# Exploring a minibinder interface with a glutaredoxin domain

The target is a glutaredoxin domain-containing protein from unclassified Straboviridae.

Target sequence: MQIEIYGVLAPPEYCYACHKLKSLLDENKIDYEWRTCIIFNDGIQYHRKVIQELADRVGQNKLVFTYPVIFVNGQRTKYLDFMDLLMLED

Starting binder sequence: GLVLNFDLKKYEKLDEKGLRKVAKYLHKLLQEAAENELSPKEIKKAIKLLKKYKKFFEKQMEKNPDNEGYYQLIINNIDQIIEILEAMAKSQ

This is the structural model for those sequences.
């Protein structure tokens, strides 16, 4: 199972789902590819090249996303659907 | 201790400190939602309120481009909370 996550690297209050997802995958030793789109570290920094790649991948003109954006075997998967998937494999 | 007393007028013009307070508040709401502490009535009210928050912060983001990133993060959290609450409502 190939997992790719476009996300925000920031304290949990800025992206709860990003933090929860990483913690769950790390705790269960599940491999994933993390691609940072936004960094919050005493200010905000955009990785515009990564965001543009994401926009191209999903066919979206706007560069605004609800993070995290998850792909499972190349298929875009909603956060809660992915969390359900992980619980069912338990 | 639920969200319903959160006063949007205090956050019409936010600096970084104010945006951090909003983010922490939304994080706590999300944790409460994730821990199933909300009643069905509270779920419906929270969804309504969060949709109003989202619209408000989208407008503030347009007016305050220097802080666009903080507004985007707040809007992202609001969307996540709405998604969780909608899923909880469906399971009932």
């Amino acid at each position: 199972m190939q997992i790719e996550i476009y996300g925000v690297l920031a304290p949990p209050e800025y992206c709860y789902a990003c933090h929860k997802l990483k913690s769950l995958l790390d705790e269960n030793k599940i491999d994933y590819e993390w691609r940072t789109c936004i960094i919050f570290n005493d200010g905000i920094q955009y990785h515009r090249k990564v965001i543009q790649e994401l926009a191209d991948r999903v066919g979206q003109n706007k560069l605004v996303f609800t993070y995290p954006v998850i792909f499972v075997n190349g298929q875009r998967t909603k956060y809660l659907d992915f969390m359900d998937l992980l619980m069912l494999e338990d | 201790g639920l969200v319903l007393n959160f006063d949007l007028k205090k956050y019409e013009k936010l600096d970084e400190k104010g945006l951090r307070k909003v983010a922490k508040y939304l994080h706590k709401l999300l944790q409460e939602a994730a821990e199933n502490e909300l009643s069905p009535k509270e779920i419906k009210k929270a969804i309504k309120l969060l949709k109003k928050y989202k619209k408000f912060f989208e407008k503030q983001m347009e007016k305050n481009p220097d802080n666009e990133g903080y507004y985007q993060l707040i809007i992202n959290n609001i969307d996540q909370i709405i998604e969780i609450l909608e899923a909880m409502a469906k399971s009932q």

Every structure and outcome here reflects a prediction model's view of the interface, not a laboratory measurement.

## Trial 1: I84L

Problem: What happens when binder I84, in helix 3, becomes its isomer leucine?

Solution: I84L is predicted to be neutral. Isoleucine rests against target L80, whereas leucine meets target Y16 and Y79. One hydrophobic contact seems about as useful as another here, and the starting design remains the incumbent, the best design so far.

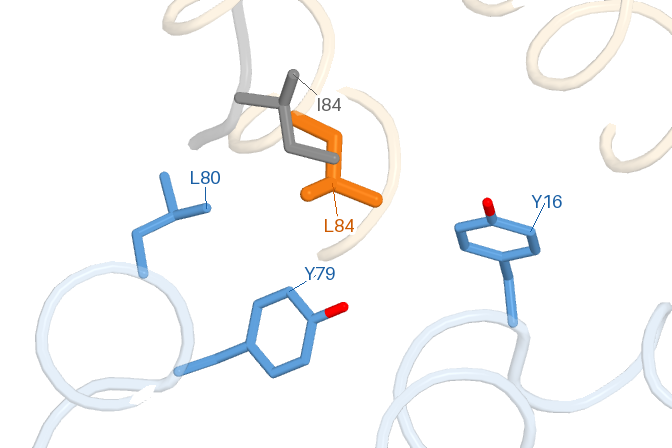
I84L beside target Y16, Y79 and L80, with the old side chain gray, the new one orange and target residues blue. In every panel, a dashed line is a polar contact in that particular model; the text counts only contacts that most of the models share.

## Trial 2: H27L, Y70V, N77R

Problem: How does the binder fare with H27L in helix 1 plus Y70V and N77R in helix 3?

Solution: Predicted affinity falls, and the incumbent stays. Originally, binder H27 touches target P12, E13 and Y16, binder Y70 lies against target F40, and binder N77 hydrogen-bonds to the target's E13 backbone. The variant cannot be placed reliably. Arginine may be too long for that backbone site, but its effect is not isolated.

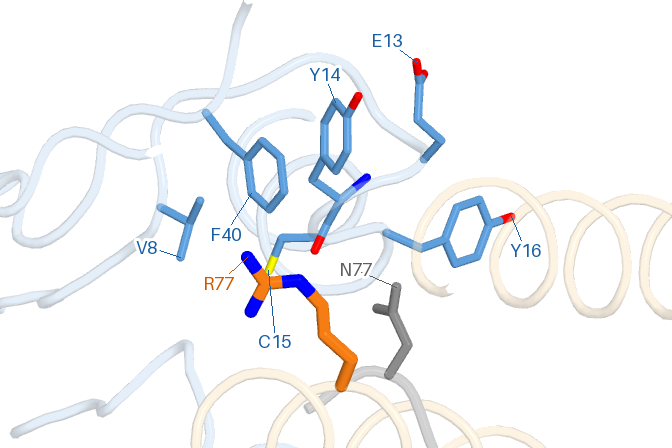
N77R with target V8, E13, Y14, C15, Y16 and F40.

## Trial 3: E16F, R20M, Q31F

Problem: What follows from making helix 1 more hydrophobic through E16F, R20M and Q31F?

Solution: The set is computed to be unfavorable and is dropped. Binder E16 sits near the like-charged target D42, binder R20 grazes target Y14 and F40, and binder Q31 grazes target Y16. Any relief from charge repulsion is apparently outweighed, though no dependable binding geometry emerges to show how.

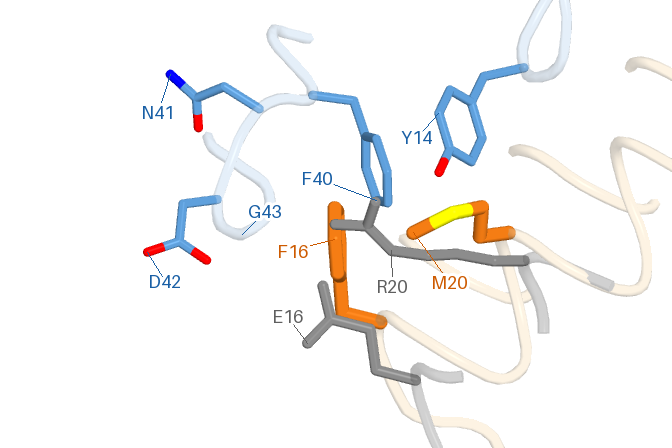
E16F and R20M with target Y14, F40 and D42.

## Trial 4: K24F, N76R

Problem: What is the effect of pairing K24F in helix 1 with N76R in helix 3?

Solution: The pair is inferior by the score. In the incumbent, which stays, K24 leans on target E13, while N76 contacts target T66 and Y67 and hydrogen-bonds to the latter's backbone. The variant's placement is uncertain. Losing a positive charge beside glutamate, or crowding a short polar contact, could each be responsible.

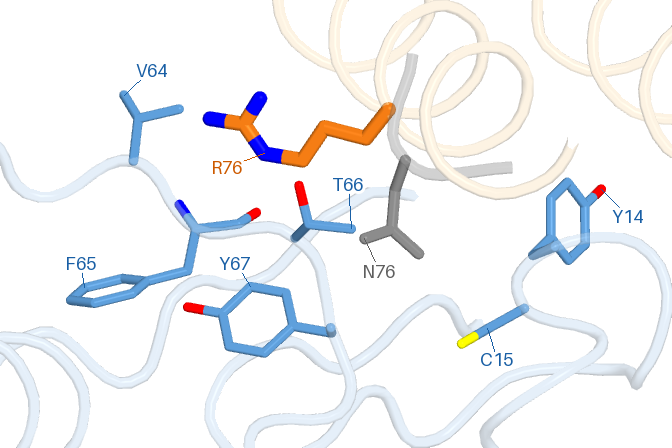
N76R with target V64, F65, T66 and Y67.

## Trial 5: K24F, L30N, Q31L

Problem: How does redistributing polarity along helix 1 with K24F, L30N and Q31L turn out?

Solution: It is predicted to be deleterious and is not kept. The substitutions replace binder K24, next to target E13, and binder L30 and Q31, by target Y16. Asparagine is plausibly a poorer partner than leucine for that aromatic ring, but the modelled complex is too uncertain to tell.

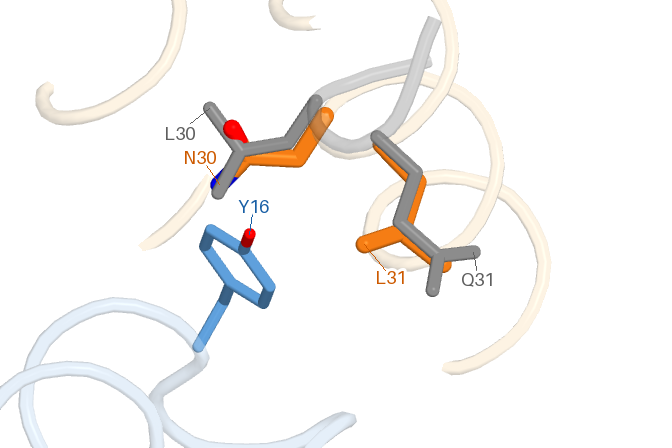
L30N and Q31L with target Y16.

## Trial 6: K24A, N77Y

Problem: What if K24A shortens one binder side chain while N77Y enlarges another?

Solution: Predicted affinity falls, leaving the incumbent in place. Both original residues engage target E13, and the variant finds no convincing position on the target. As in trial 2, a bulky replacement for binder N77 may disrupt its backbone hydrogen bond, although K24A could also contribute.

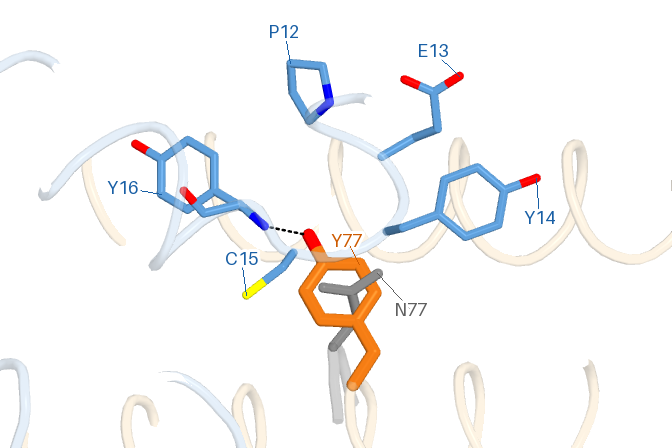
N77Y with target P12, E13, Y14, C15 and Y16.

## Trial 7: H27L

Problem: What does H27L do on its own?

Solution: Predicted affinity is essentially unchanged, so histidine stays. Leucine covers the same target residues, P12, E13 and Y16. Binder R20 gains a salt bridge to target E13, and binder N77 a hydrogen bond to the target's Y16 backbone, without net benefit. This suggests that the loss in trial 2 involves Y70V or N77R.

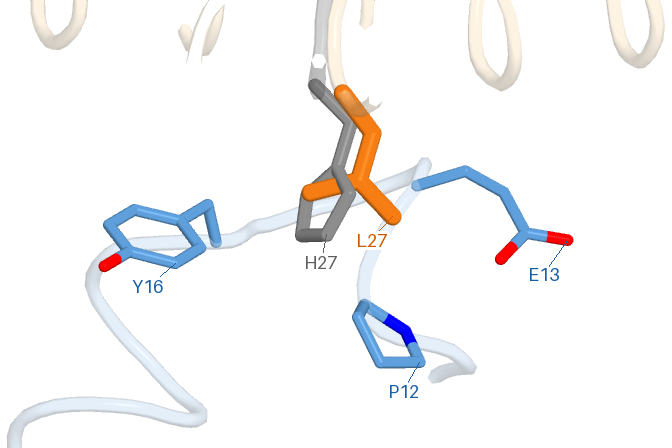
H27L with target P12, E13 and Y16.

## Trial 8: R20K, M88L

Problem: Do the conservative substitutions R20K in helix 1 and M88L in helix 3 move the prediction?

Solution: They are computed to be neutral and are not adopted. Either basic residue at binder position 20 only brushes target Y14 and F40, and position 88 has no consistent target partner before or after.

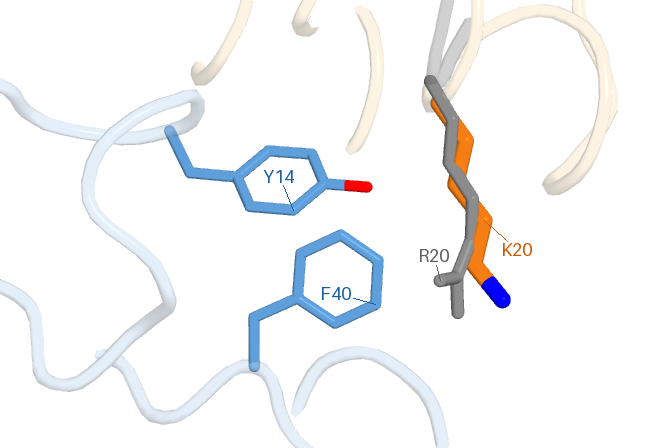
R20K with target Y14 and F40.

## Trial 9: A34K

Problem: What comes of placing a long, positive side chain in helix 1 with A34K?

Solution: Predicted affinity rises, and this variant becomes the incumbent. Alanine scarcely reaches target Y16, whereas lysine forms a salt bridge with target D90 and a hydrogen bond to its backbone. The extra bonds from binder R20 and N77 seen in trial 7 also appear. Since they bring no gain there, the D90 link is the likelier cause.

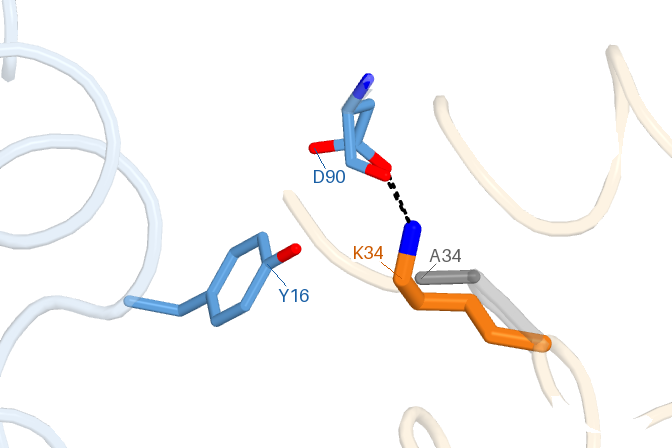
A34K with target Y16 and D90.

## Trial 10: R20K, Q31M, Y70L

Problem: How do R20K and Q31M in helix 1 combine with Y70L in helix 3?

Solution: The combination is superior by the score, and all three are carried forward. Binder M31 settles against target Y16, where glutamine has no lasting contact, and binder position 70 shifts from target F40 to I44. Binder K20 gives up arginine's salt bridge to target E13 and only skims Y14, while binder N76 loses its packing against target Y67. The new hydrophobic contacts may outweigh these losses, but no single substitution can be credited.

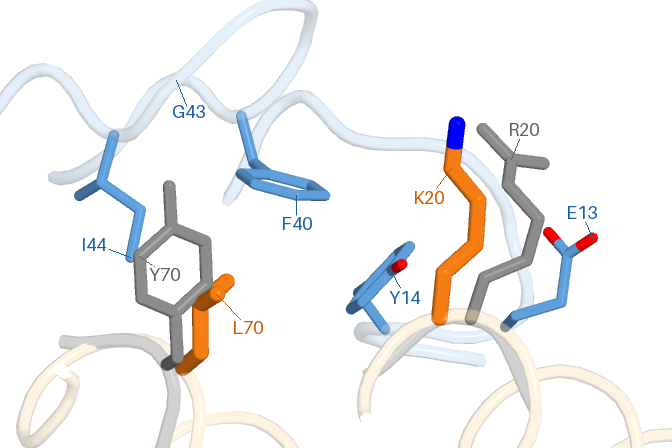
Y70L and R20K with target E13, Y14, F40 and I44.

## Trial 11: L38F

Problem: What happens when L38F puts an aromatic ring in a binder loop?

Solution: L38F is predicted to be strongly deleterious and is discarded. Neither residue steadily touches the target, yet binder K34 loses its bonds to target D90, and binder A23 leaves target E13. New packing by binder K20, H27 and N76 does not compensate. The larger ring may act indirectly, by shifting how the helices sit.

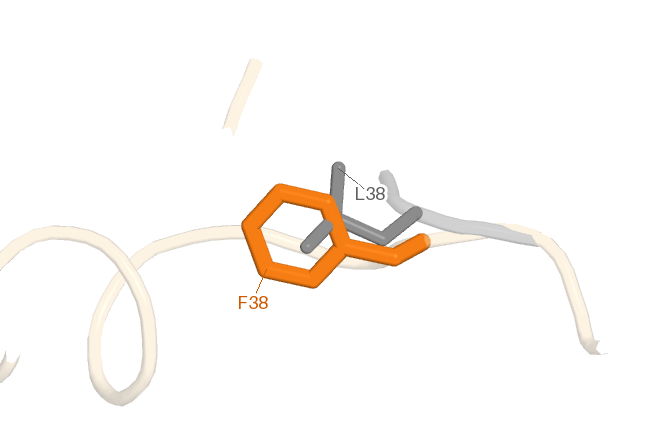
L38F, with the old binder laid onto the new pose and no target residue close enough to draw.

## Trial 12: N76S

Problem: How does the design respond to N76S, a smaller polar residue in helix 3?

Solution: The substitution is computed to be favorable and joins the incumbent. Asparagine at this stage hydrogen-bonds to the backbone of target F65, while serine bonds to that of Y67. Binder Q80 loses its own bond to target Y67, and binder D79 gains contact with target T66. The shorter side chain probably lets the helix nestle against this target loop.

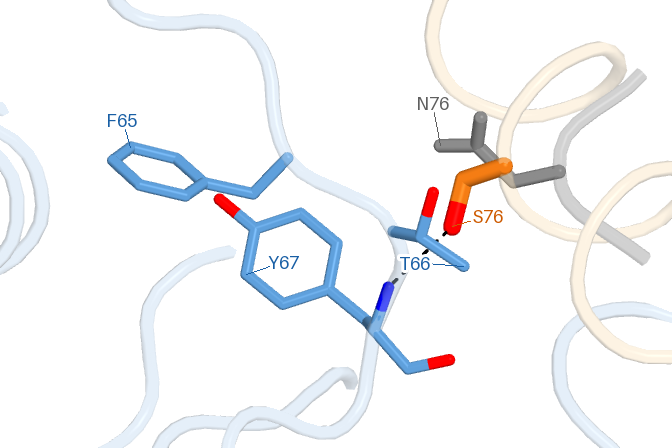
N76S with target F65, T66 and Y67.

## Trial 13: A23I, L30I, K34Y

Problem: Where do A23I, L30I and K34Y, all in helix 1, take the design?

Solution: Predicted affinity falls sharply, and none is kept. In the incumbent, A23 fits against target E13 and Y14, L30 and K34 meet target Y16, and K34 bonds to target D90. The variant yields no trustworthy complex. Tyrosine cannot supply the salt bridge, and branched isoleucines may fit poorly, but these effects are not separated.

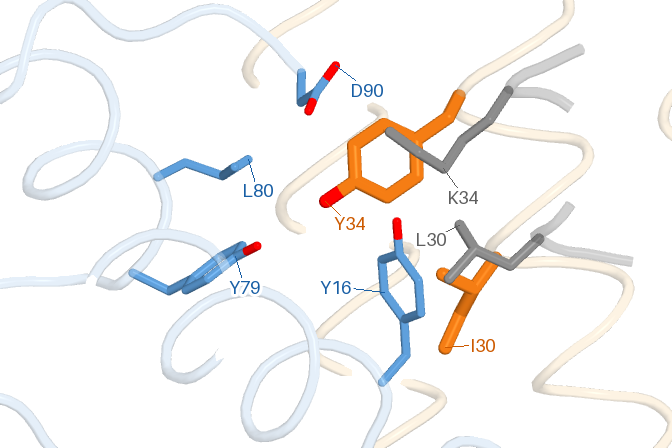
K34Y and L30I with target Y16, Y79, L80 and D90.

## Trial 14: N77I

Problem: What results when N77I swaps an amide in helix 3 for a similarly sized hydrocarbon?

Solution: The variant is far inferior by the score, so asparagine stays. Isoleucine touches target Y14, but its side chain cannot hydrogen-bond to the target's E13 backbone. Binder K34 also loses its hold on target D90. The asparagine's bond may help align the whole interface, which would also fit the results with arginine and tyrosine.

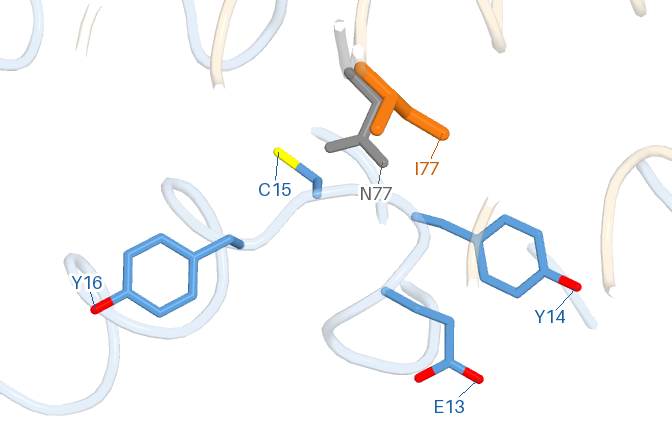
N77I with target E13, Y14, C15 and Y16.

## Trial 15: A23F, L73E

Problem: What do A23F in helix 1 and L73E in helix 3 do together?

Solution: They are computed to be highly unfavorable and are rejected. Binder A23 lies against target E13 and Y14, and binder L73 against target V8, while their replacements cannot be located with confidence. Phenylalanine may overfill a tight space, and glutamate may bury a charge on a hydrophobic surface.

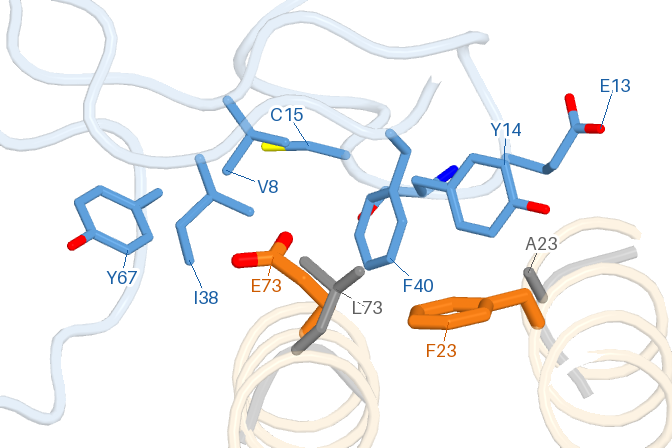
L73E and A23F with target V8, E13, Y14, I38 and F40.

## Trial 16: K20M

Problem: What is the result of removing a charge from helix 1 with K20M?

Solution: K20M is predicted to be deleterious, and lysine is retained. Methionine makes fuller contact with target Y14, but binder K34 loses its hydrogen bond to the target's D90 backbone. That loss, or the reduced positive charge near target E13, may cost more than the packing returns.

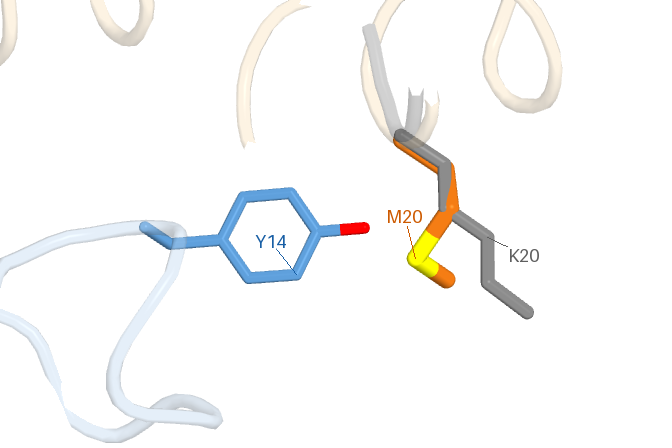
K20M with target Y14.

## Trial 17: I84L

Problem: How does I84L fare in the present incumbent?

Solution: This time predicted affinity falls, and isoleucine stays. It already reaches target Y16 and Y79. Leucine adds target L80, but binder K34 disengages from target D90. That link does not exist in trial 1, which may explain why the same substitution is neutral there.

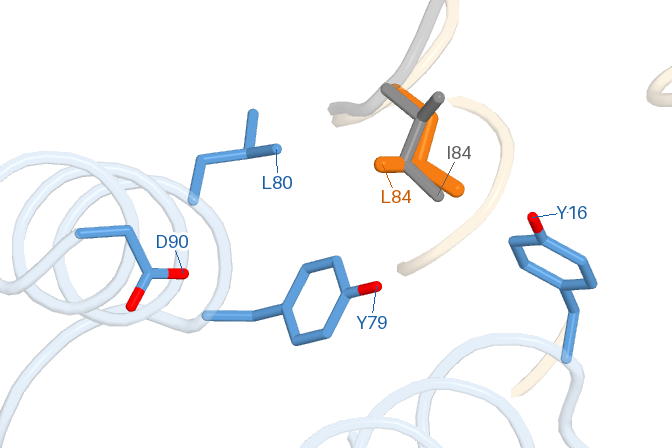
I84L with target Y16, Y79, L80 and D90.

## Trial 18: G69P, Q72V

Problem: What follows from G69P and Q72V, early in helix 3?

Solution: The pair is predicted to be beneficial and enters the incumbent. Glycine's backbone hydrogen bond to target Y46 gives way to proline packing against target I44 and Y46. Glutamine's contact with target V64 becomes valine's light touch on target I38, Y46 and V64, while binder L73 gains target I38. A better hydrophobic fit is plausible, and proline is often tolerated at a helix start, but neither substitution is tested alone.

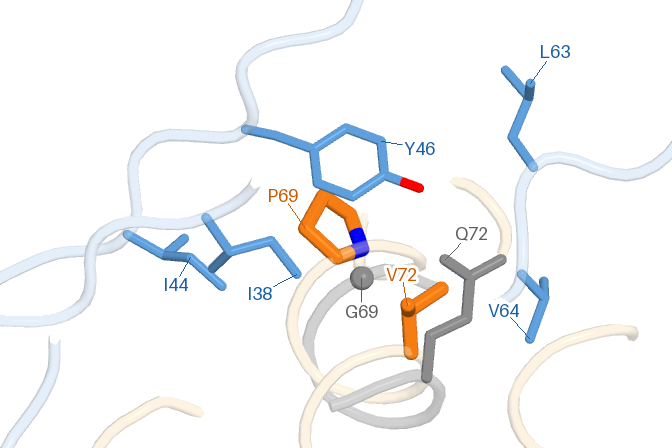
Q72V and G69P with target I38, I44, Y46 and V64.

## Trial 19: E68K, L70F

Problem: How does helix 3 take a charge reversal, E68K, together with L70F?

Solution: The result is inferior by the score, and the incumbent stands. Binder E68 lightly touches target R48, whereas lysine has no stable contact. Phenylalanine still meets target I44, but binder L73 loses target I38 and F40, even as binder K24 gains target E13. Charge repulsion or crowding by the ring could account for the decline.

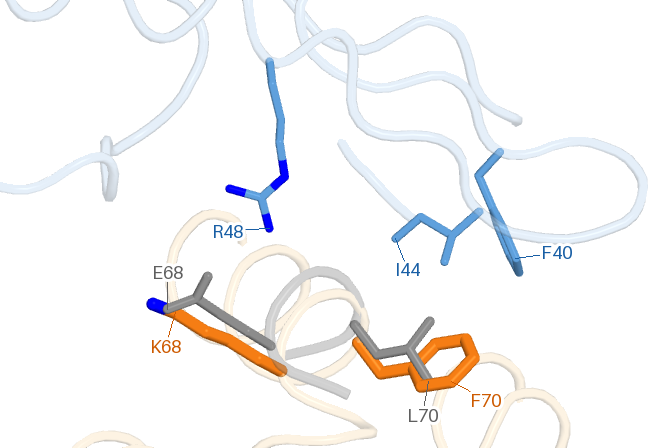
L70F and E68K with target F40, I44 and R48.

## The resulting design

The best design comes from trial 18 and carries R20K, Q31M, A34K, G69P, Y70L, Q72V and N76S. It is far superior to the start by the score, and its interface is predicted with confidence.

Final binder sequence: GLVLNFDLKKYEKLDEKGLKKVAKYLHKLLMEAKENELSPKEIKKAIKLLKKYKKFFEKQMEKNPDNEPLYVLIISNIDQIIEILEAMAKSQ

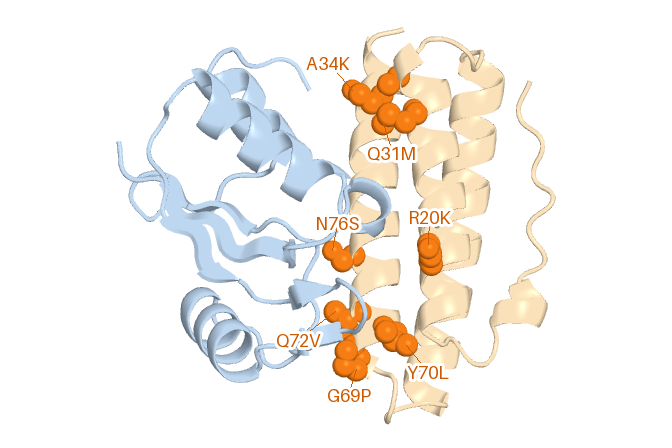
The whole final complex, with the target pale blue, the binder pale orange and side chains that differ from the start as orange spheres.

## What this target wants from a binder

The predictions favor polar anchors around a closely fitted hydrophobic surface on helices 1 and 3. Single substitutions give the clearest evidence: lysine at binder position 34 to pair with target D90, a small serine at 76 to bond with the target's F65 and Y67 backbone, and asparagine at 77 to bond with the target's E13 backbone.

In the modelled packing, binder L30, M31 and I84 gather around target Y16. Binder L73 sits among target V8, Y14, I38, F40 and I44, with binder L19, P69 and L70 extending the hydrophobic cover. Binder A23 fits against target E13 and Y14, and position 27 accepts histidine or leucine in the starting design. Most of these packing preferences rest on contacts and grouped substitutions, so they are less certain.

The predictions disfavor replacing binder N77 with a hydrophobic or bulky residue, as well as phenylalanine at 38, methionine at 20 and, once K34 is present, leucine at 84. Grouped trials also caution against bulk at 23, charge at 73, and lysine at 68 with phenylalanine at 70. Above all, they favor keeping the link from binder K34 to target D90 over adding local packing at its expense.